Antibody substitutions against an actinomycete thioesterase

The target is a thioesterase from Actinomycetes, possibly a single domain of the enzyme. Its sequence is: MLEPFRVTIDIRTDDLDLNGHVRGPAYLAYADHARWECVWAAGVDPLALKAGNLGPVNLETTIRFRRELRARARIDVLTRFVWEPGKVSRVDQEFVAPDGAVVAEVESVSGLLDLESRRLVPEPGRYWRKYASRPEVLGLP

The site spans several strands and their neighbouring loops, where arginines and acidic residues lie among small hydrophobic patches. The binder is an antibody Fv, which starts as: VH: QVQLVQSGAEVKKPGASVKVSCKAFGYDFTYFNIHWVRQAPGQGLEWVGWISPRNGNTNYAQKFQGRVTMTRDTSISTAYMELSRLRSDDTAVYYCARESFRVRFFAIWGQGTMVTVSS VL: DIQMTQSPSSVSASVGDRVTIACRASESIYKSLNWYQQRPGKAPQLLIYAASNLQSGVPSRFSGSGSGTDFTLTINSLQPEDFATYYCQQAEYYPYTFGGGTKLEIK

Predicted starting complex, target first:
Amino acid sequence: MLEPFRVTIDIRTDDLDLNGHVRGPAYLAYADHARWECVWAAGVDPLALKAGNLGPVNLETTIRFRRELRARARIDVLTRFVWEPGKVSRVDQEFVAPDGAVVAEVESVSGLLDLESRRLVPEPGRYWRKYASRPEVLGLP
Amino acid sequence: QVQLVQSGAEVKKPGASVKVSCKAFGYDFTYFNIHWVRQAPGQGLEWVGWISPRNGNTNYAQKFQGRVTMTRDTSISTAYMELSRLRSDDTAVYYCARESFRVRFFAIWGQGTMVTVSS
Amino acid sequence: DIQMTQSPSSVSASVGDRVTIACRASESIYKSLNWYQQRPGKAPQLLIYAASNLQSGVPSRFSGSGSGTDFTLTINSLQPEDFATYYCQQAEYYPYTFGGGTKLEIK
């Protein structure tokens, strides 16, 4: 089983609500950061994607909250890309506390936009693989 | 087999710097954070900080902020810890340790590097 | 910083005894508590992670319990190889902090 890609998050005081817990929108920001770190670790240069007239787009995001996070909490975001037939892919992410507890889950549906035609490409994994020097990090053969 | 191998013992004068290396074997060096933990003679364990080999990000204990620099060279799977402006109370064995993936613990440790600071 | 108070600082015991070592955190660390064994001149070795999970290869006579602020390491039926120093360590918040250690000596 391929291990998910891990990013450690530093929680900022700006990200807290009045109860001292991490706000919902901050989870989306952390998830997005972790996803792009994974892309970068796979050796994909986002500027190269743009030069190739390709733009990643996020189409749908679902968040489930299980446990609050405090300002000093140490948290990791685990990211796994799921490639299926068609023009969309999934990104599954877990926010994991140091004791292994899942504190939040983020499921995203993404596509790869052809910036010239403005249509989603079919089989986006094939395009991502073309740009990745380490495609295994994205779960690609 | 997974292991961490550290550089040899060092003797330094107060005010000098020391750079300890930690070479990783048997796993993808970029996938796990490397932590540094020290132990003065006859004393307990003290966390110094960590480095992500993937991107070079670091987190240092406040006590060492401004004196410690952690770096890595991914081409040779090696992490480094440099401690500057050494004092006699920096005399310790310095360990590197690999942090586990999902649940955080240190199951893989280097053999330790003795750093002695004396005039 | 999370202060980890470990007690006792030393204990004398005989082979076959049951020994309990306590570790208290200054604020809740949930279950992010690890236990290490250290023999003289050697690196620490992980015994228990996340309060109660036994590391691979560690004998079943070792057990851990607790959550929040109060944690316990128990060694049932001490063996000669168990005479060492034991440390608890919290992993919930930076900086990671260790207890002061418990030296387990043969009586």

The prefixes H: and L: mark the binder's heavy and light chains, and residues without a prefix belong to the target. Numbering is sequential along each chain. All structures and effects on binding are computed from models of the interface, and none is measured. Each mutant is built on, and compared with, the best design so far.

What is the expected effect of combining H:Tyr31→Leu, H:Arg54→Leu and H:Phe101→Lys?

Prediction: Binding is expected to diminish greatly, and the starting design stays. In that design, H:Tyr31 hydrogen-bonds to the backbone of Glu3 and Pro4, H:Arg54 lies against Phe5, and H:Phe101 nestles among Glu3, Pro4, Arg6 and Leu78. The mutant cannot be placed reliably on the target. Trading an aromatic ring for a positive charge beside Arg6 may be costly, but no single substitution can be blamed.

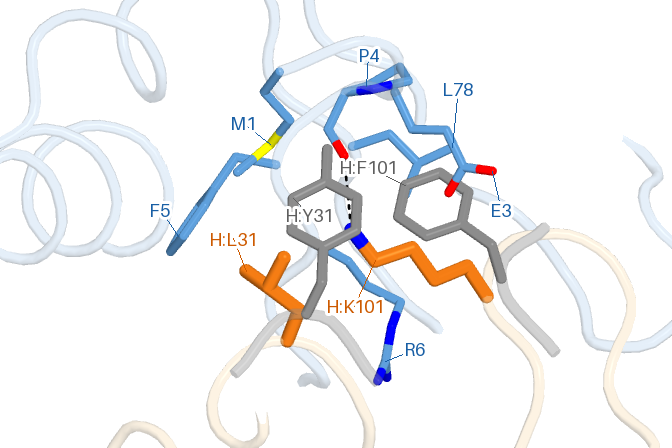
H:Phe101→Lys and H:Tyr31→Leu are shown with old side chains in gray, new ones in orange, and target residues, including Glu3, Pro4, Arg6 and Leu78, in blue. These views use one predicted model apiece and draw its polar contacts as dashes; the text follows the consensus of the predictions, so the two can differ.

Is the H:Asn59→Arg mutant a stronger binder?

Prediction: Yes, it is modelled as stronger, and the substitution is carried forward. The asparagine in CDR-H2 only grazes Asp10, whereas the longer, positively charged arginine forms a salt bridge with it. That pairing seems to outweigh the loss of the hydrogen bonds from the H:Ser100 and H:Phe101 backbone to Arg6.

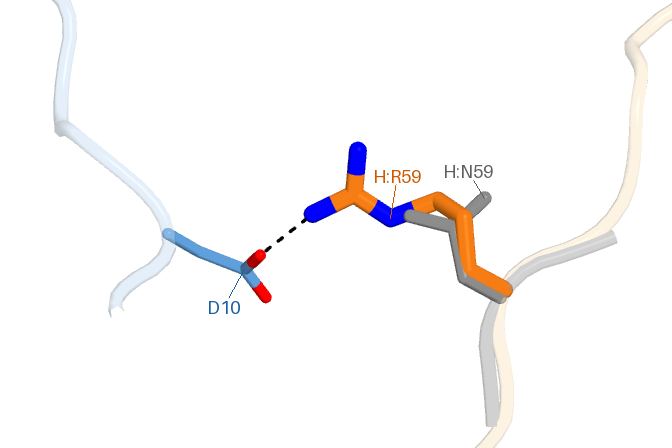
H:Asn59→Arg is shown with the target's Asp10.

Does H:Glu99→Gln hurt binding?

Prediction: Yes, it is predicted to hurt, so the glutamate stays. This CDR-H3 residue forms a salt bridge with Arg74. Glutamine is similar in size but neutral, and makes only glancing contact with Arg6, Arg74 and Asp76, which suggests that the negative charge is what matters here.

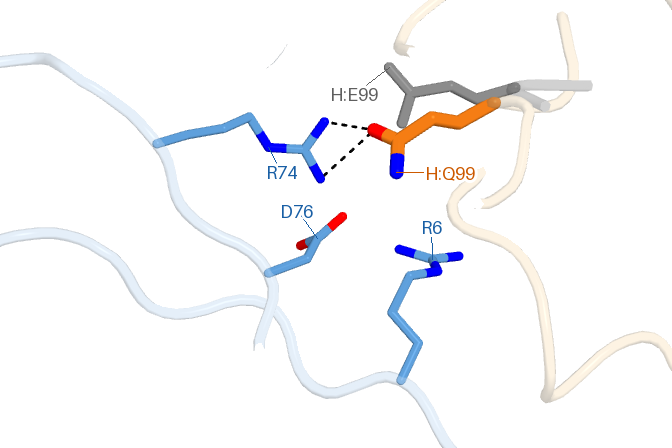
H:Glu99→Gln is shown with Arg6, Arg74 and Asp76.

Would H:Tyr31→Trp loosen the binder's grip on the target?

Prediction: Yes, it is expected to weaken binding, and it is not kept. In the best design so far, this CDR-H1 tyrosine holds Arg6 through its backbone. Tryptophan instead rests against Met1, Phe5 and Val137, while L:Tyr30 loses Arg67 and L:Lys31 loses Asp99. The larger ring may win its contacts by shifting the antibody at the light chain's expense.

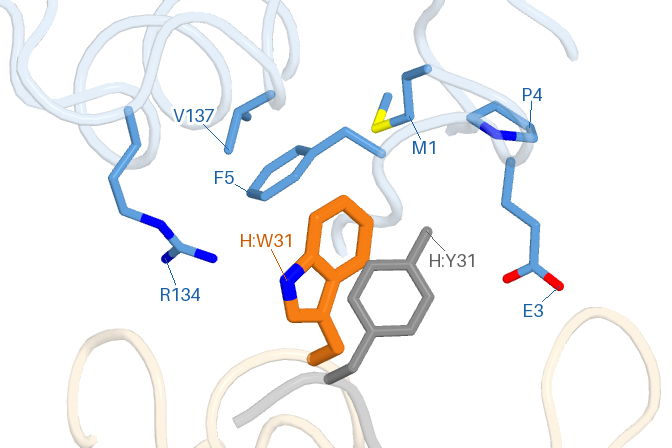
H:Tyr31→Trp is shown with target residues including Met1, Phe5 and Val137.

What's the likely effect of H:Glu99→Met, H:Arg102→Asn and H:Arg104→Lys together?

Prediction: Likely a large loss in binding, so none is adopted. These CDR-H3 residues make salt bridges, H:Glu99 with Arg74, H:Arg102 with Glu94 and H:Arg104 with Asp76. H:Arg102 also leans on Leu78 and Val96. No dependable bound arrangement emerges for the mutant. Removing charges from the loop is a plausible cause, though each substitution's share is unknown.

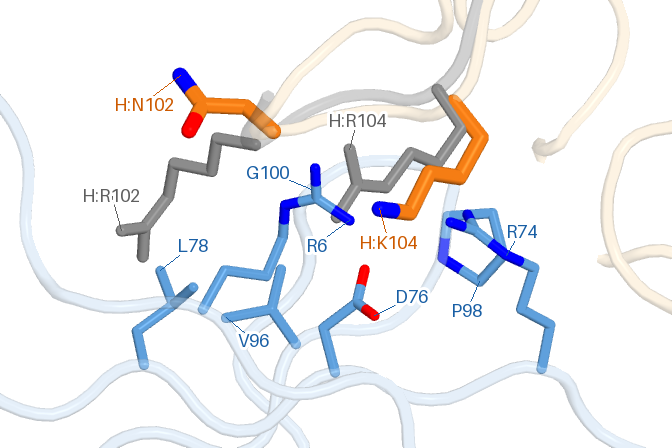
H:Arg104→Lys and H:Arg102→Asn are laid onto the earlier design's pose, near residues including Arg74, Asp76, Val96 and Pro98.

In short, what is L:Glu27→Asp expected to do to binding?

Prediction: It is expected to diminish binding sharply, and the mutant is set aside. The CDR-L1 glutamate forms salt bridges with Arg70 and Arg72, and with aspartate the antibody's position becomes uncertain. Aspartate keeps the charge and is just one carbon shorter, so the contacts do not explain a drop this large.

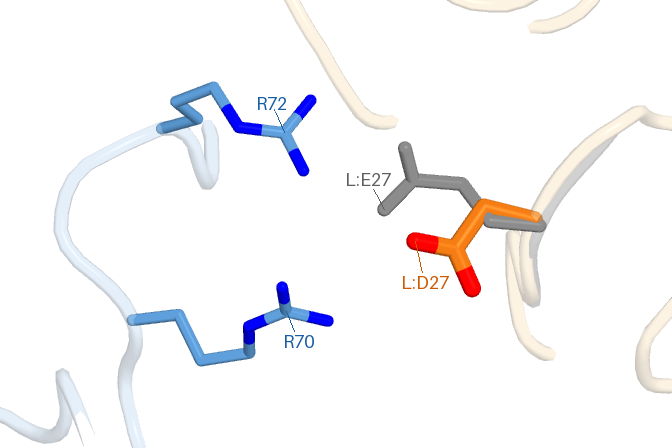
L:Glu27→Asp is laid onto the earlier design's pose beside Arg70 and Arg72.

Does H:Ser100→Gly make a stronger binder?

Prediction: Yes, computed binding is stronger, and this becomes the best design so far. The CDR-H3 serine has no consistent contact with the target, but glycine hydrogen-bonds to Arg6 through its backbone. H:Phe101 regains its own backbone bond to Arg6, and H:Glu99 adds a salt bridge to it. Glycine's flexibility probably lets the loop settle around this arginine.

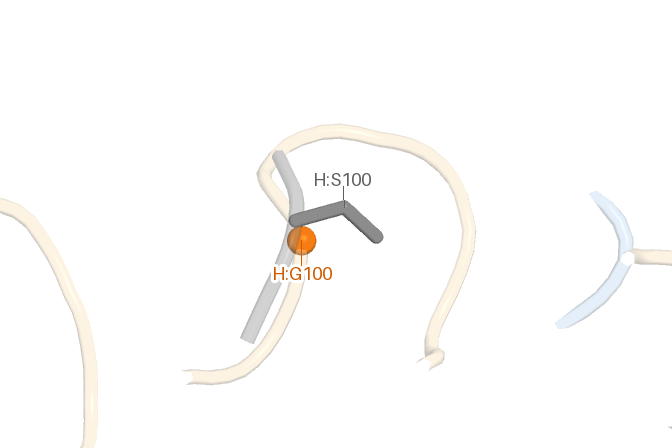
H:Ser100→Gly is shown alone, with no target residue close enough to be drawn.

Is H:Arg104→Leu harmful to binding?

Prediction: No, it is predicted to help, and the leucine is kept. The arginine pairs with Asp76 but also brings its positive charge close to Arg6 and Arg74. Leucine gives up the salt bridge while preserving the packing against Arg74 and Pro98 and the backbone hydrogen bond with Pro98. Relief from repulsion is a likely reason for the gain. Elsewhere, H:Asn33 gains a hydrogen bond to Thr8, L:Tyr96 loses its bond to Arg74, L:Glu92 leaves Pro98, and H:Glu99 comes near the like-charged Asp76.

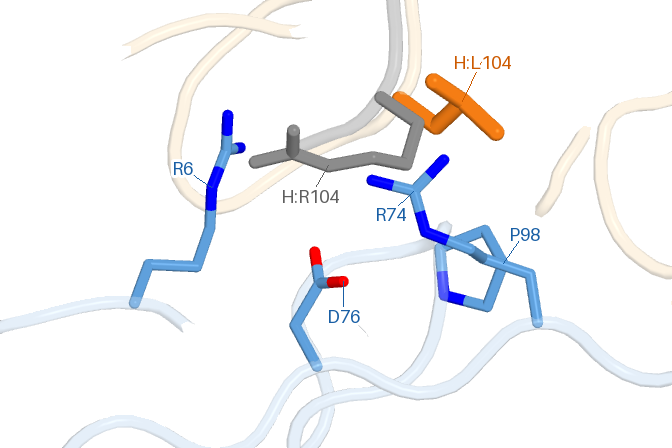
H:Arg104→Leu is shown with Arg6, Arg74, Asp76 and Pro98.

Would H:Val103→Leu hurt the antibody's hold on the target?

Prediction: Yes, modelled binding is far weaker, so the valine remains. This CDR-H3 valine sits against Asp99. Leucine touches both Asp99 and Gly100, but H:Phe101 loses its contact with Leu78. The longer side chain may push the loop out of place, although the contact changes are modest for so large an effect.

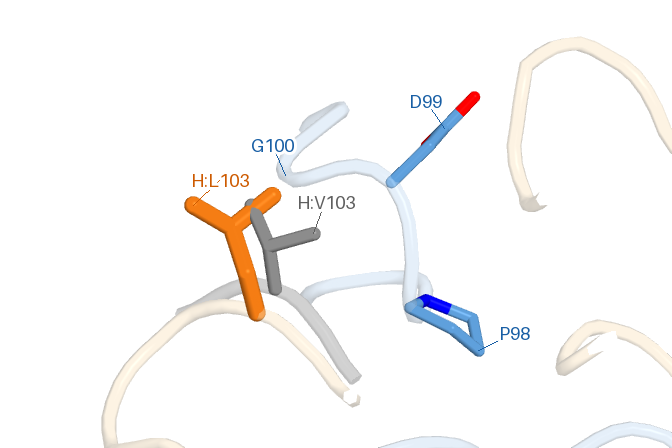
H:Val103→Leu is shown with Pro98, Asp99 and Gly100.

What is likely to follow from H:Arg54→Leu, H:Leu104→Ile and L:Tyr30→Asp?

Prediction: Likely a loss in binding, and the combination is dropped. H:Leu54 still meets Phe5 but cannot make the salt bridge that the arginine now has with Glu37. H:Ile104 keeps leucine's contacts. L:Asp30 replaces tyrosine's packing against Arg67 with a salt bridge, while L:Glu92 loses its own bridge to Arg67 and L:Lys31 lets go of Asp99. The new charge pair may simply displace an existing one, but the substitutions' effects cannot be separated.

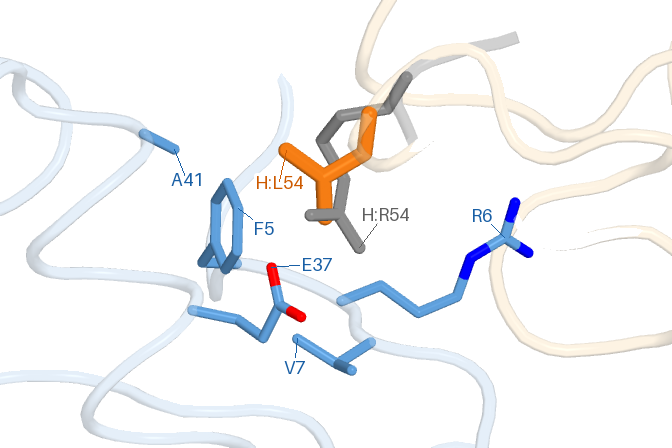
H:Arg54→Leu is shown with target residues including Phe5, Arg6 and Glu37.

What effect is expected from H:Glu99→Gly, L:Tyr30→Lys and L:Ala91→Gly?

Prediction: Binding is expected to fall steeply, and none is carried forward. Beforehand, H:Glu99 bridges Arg6 and Arg74, L:Tyr30 lies against Arg67, and L:Ala91 in CDR-L3 just brushes Pro98. The mutant has no trustworthy placement. Removing an acid and adding a lysine probably suits this arginine-rich surface poorly, though neither change is tested alone.

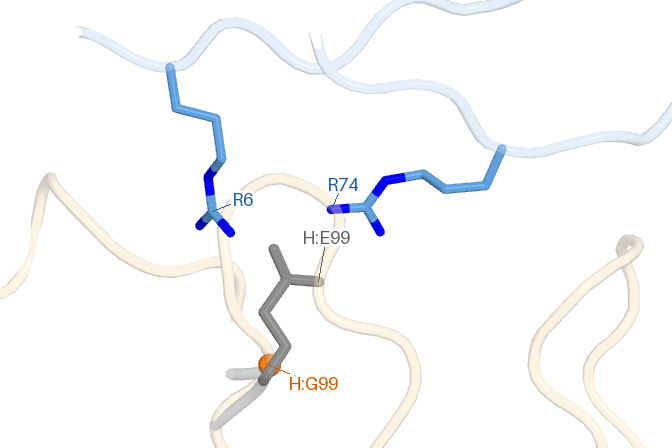
H:Glu99→Gly is laid onto the earlier design's pose beside Arg6 and Arg74.

Does the H:Tyr31→Ile mutant bind more strongly?

Prediction: No, it is predicted to bind about as well, and the best design so far is unchanged. Tyrosine and isoleucine both hydrogen-bond to Arg6 through the backbone. That bond needs no aromatic ring, which may be why the exchange is tolerated.

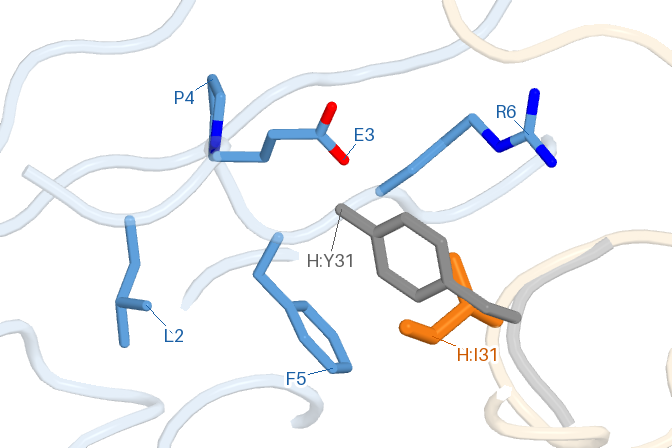
H:Tyr31→Ile is shown with the target segment from Leu2 to Arg6.

Does L:Tyr94→Ile impair binding?

Prediction: Yes, computed binding suffers, so the tyrosine stays. This CDR-L3 residue lies along Ala73 and Arg74 and shares a backbone hydrogen bond with Arg72. Isoleucine stays bonded to Arg72 but loses the packing. L:Glu92 picks up contacts with Arg74 and Pro98, which apparently do not make up for the broad, flat ring.

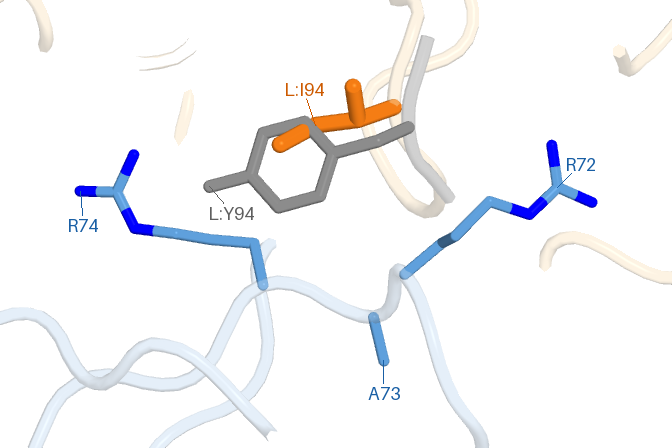
L:Tyr94→Ile is shown with Arg72, Ala73 and Arg74.

Would L:Tyr93→Asn weaken the binder's grip?

Prediction: Yes, it is expected to weaken it greatly, and it is not adopted. The tyrosine, also in CDR-L3, covers Arg72 and Ala73. With asparagine, the modelled complex is too uncertain to read contacts from. A small polar side chain presumably cannot supply the surface that the ring offers this target loop.

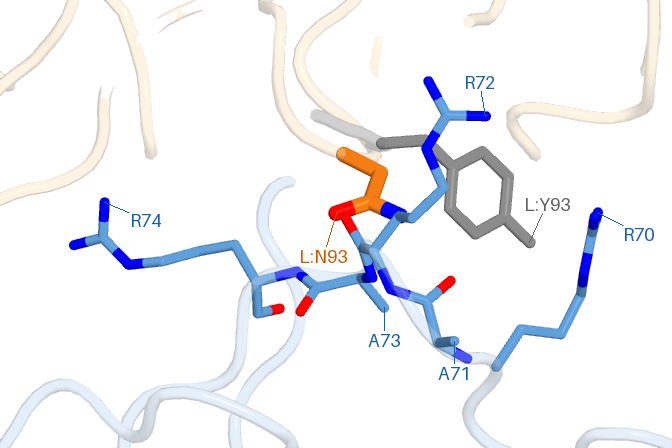
L:Tyr93→Asn is laid onto the earlier design's pose beside the loop from Arg70 to Arg74.

What's the likely effect of L:Tyr94→Gln?

Prediction: Likely a large loss in binding, so the tyrosine again remains. Glutamine gives up the contacts with Arg72, Ala73 and Arg74 and lies against Asp99 instead. H:Arg54 also leaves Phe5, and H:Phe101 leaves Leu78. Such scattered changes suggest that the whole antibody sits differently, and that the tyrosine helps to seat it.

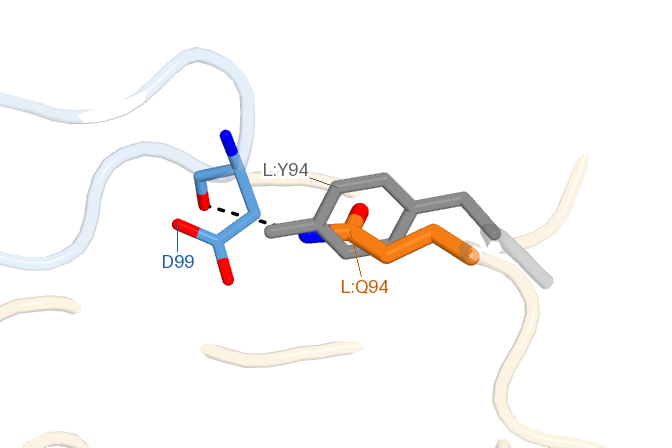
L:Tyr94→Gln is shown near Asp99, with the old binder laid onto the new pose.

How are H:Tyr31→His, L:Glu27→Asp and L:Ala91→Val together expected to affect binding?

Prediction: They are expected to enhance it, and all are kept. H:His31 retains the backbone bond to Arg6, and L:Asp27 retains the salt bridge with Arg70. L:Val91 fits against Pro98, which alanine scarcely reaches, and L:Glu92 gains a backbone hydrogen bond with Arg74. Better filling beside Pro98 may contribute, but the credit belongs to the combination. L:Glu27→Asp fares very poorly alone in an earlier design, so its effect appears to depend on its surroundings.

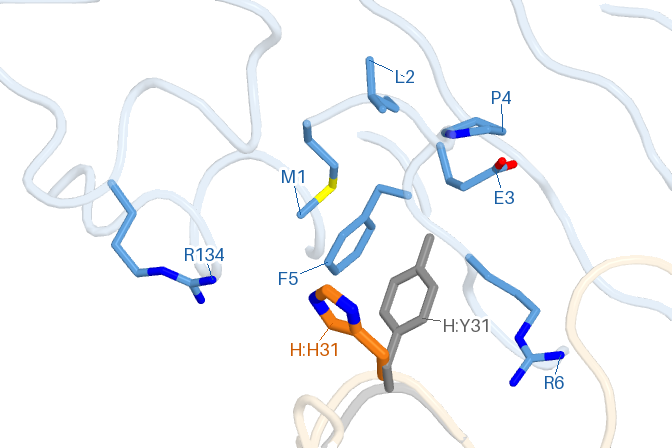
H:Tyr31→His is shown with the segment from Met1 to Arg6 and with Arg134.

This mutant is the best design overall, predicted to bind far better than the start and with a confidently modelled interface. It carries H:Tyr31→His, H:Asn59→Arg, H:Ser100→Gly, H:Arg104→Leu, L:Glu27→Asp and L:Ala91→Val. Its sequence is: VH: QVQLVQSGAEVKKPGASVKVSCKAFGYDFTHFNIHWVRQAPGQGLEWVGWISPRNGNTRYAQKFQGRVTMTRDTSISTAYMELSRLRSDDTAVYYCAREGFRVLFFAIWGQGTMVTVSS VL: DIQMTQSPSSVSASVGDRVTIACRASDSIYKSLNWYQQRPGKAPQLLIYAASNLQSGVPSRFSGSGSGTDFTLTINSLQPEDFATYYCQQVEYYPYTFGGGTKLEIK

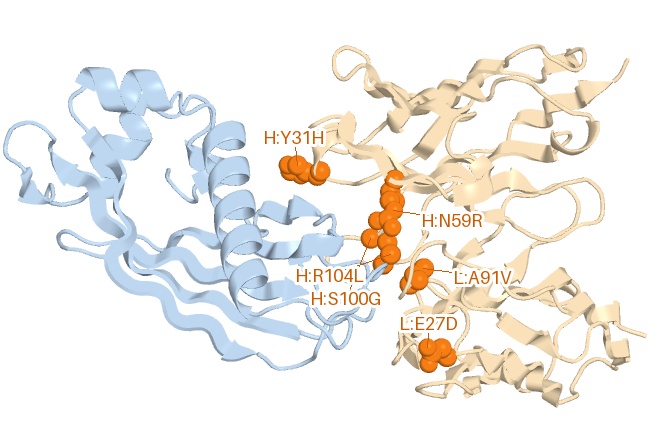
The whole final complex is shown with the target in pale blue, the binder in pale orange, and side chains that differ from the start as orange spheres.

What does this target want from a binder?

The predictions favor a CDR-H3 fitted around Arg6 and Arg74, with a negative charge at H:99, a flexible glycine at H:100 and an uncharged leucine at H:104. Valine is preferred to leucine at H:103. The best design also keeps the aromatic H:Phe101 against Leu78, H:Arg102 paired with Glu94 and H:Arg54 paired with Glu37, although these positions are varied only in combinations.

Around that centre, the predictions favor arginine at H:59 to reach Asp10, and tyrosine rings at L:93 and L:94 against the loop from Arg70 to Arg74. An acid at L:27 facing Arg70 and a valine at L:91 against Pro98 belong to the best combination. H:31 acts through its backbone and accepts several side chains.

The changes to avoid, by these predictions, are neutralizing H:99, placing arginine at H:104 beside the target's own arginines, removing the rings at L:93 and L:94, and adding bulk, such as tryptophan at H:31, that gains local contact while costing contacts elsewhere.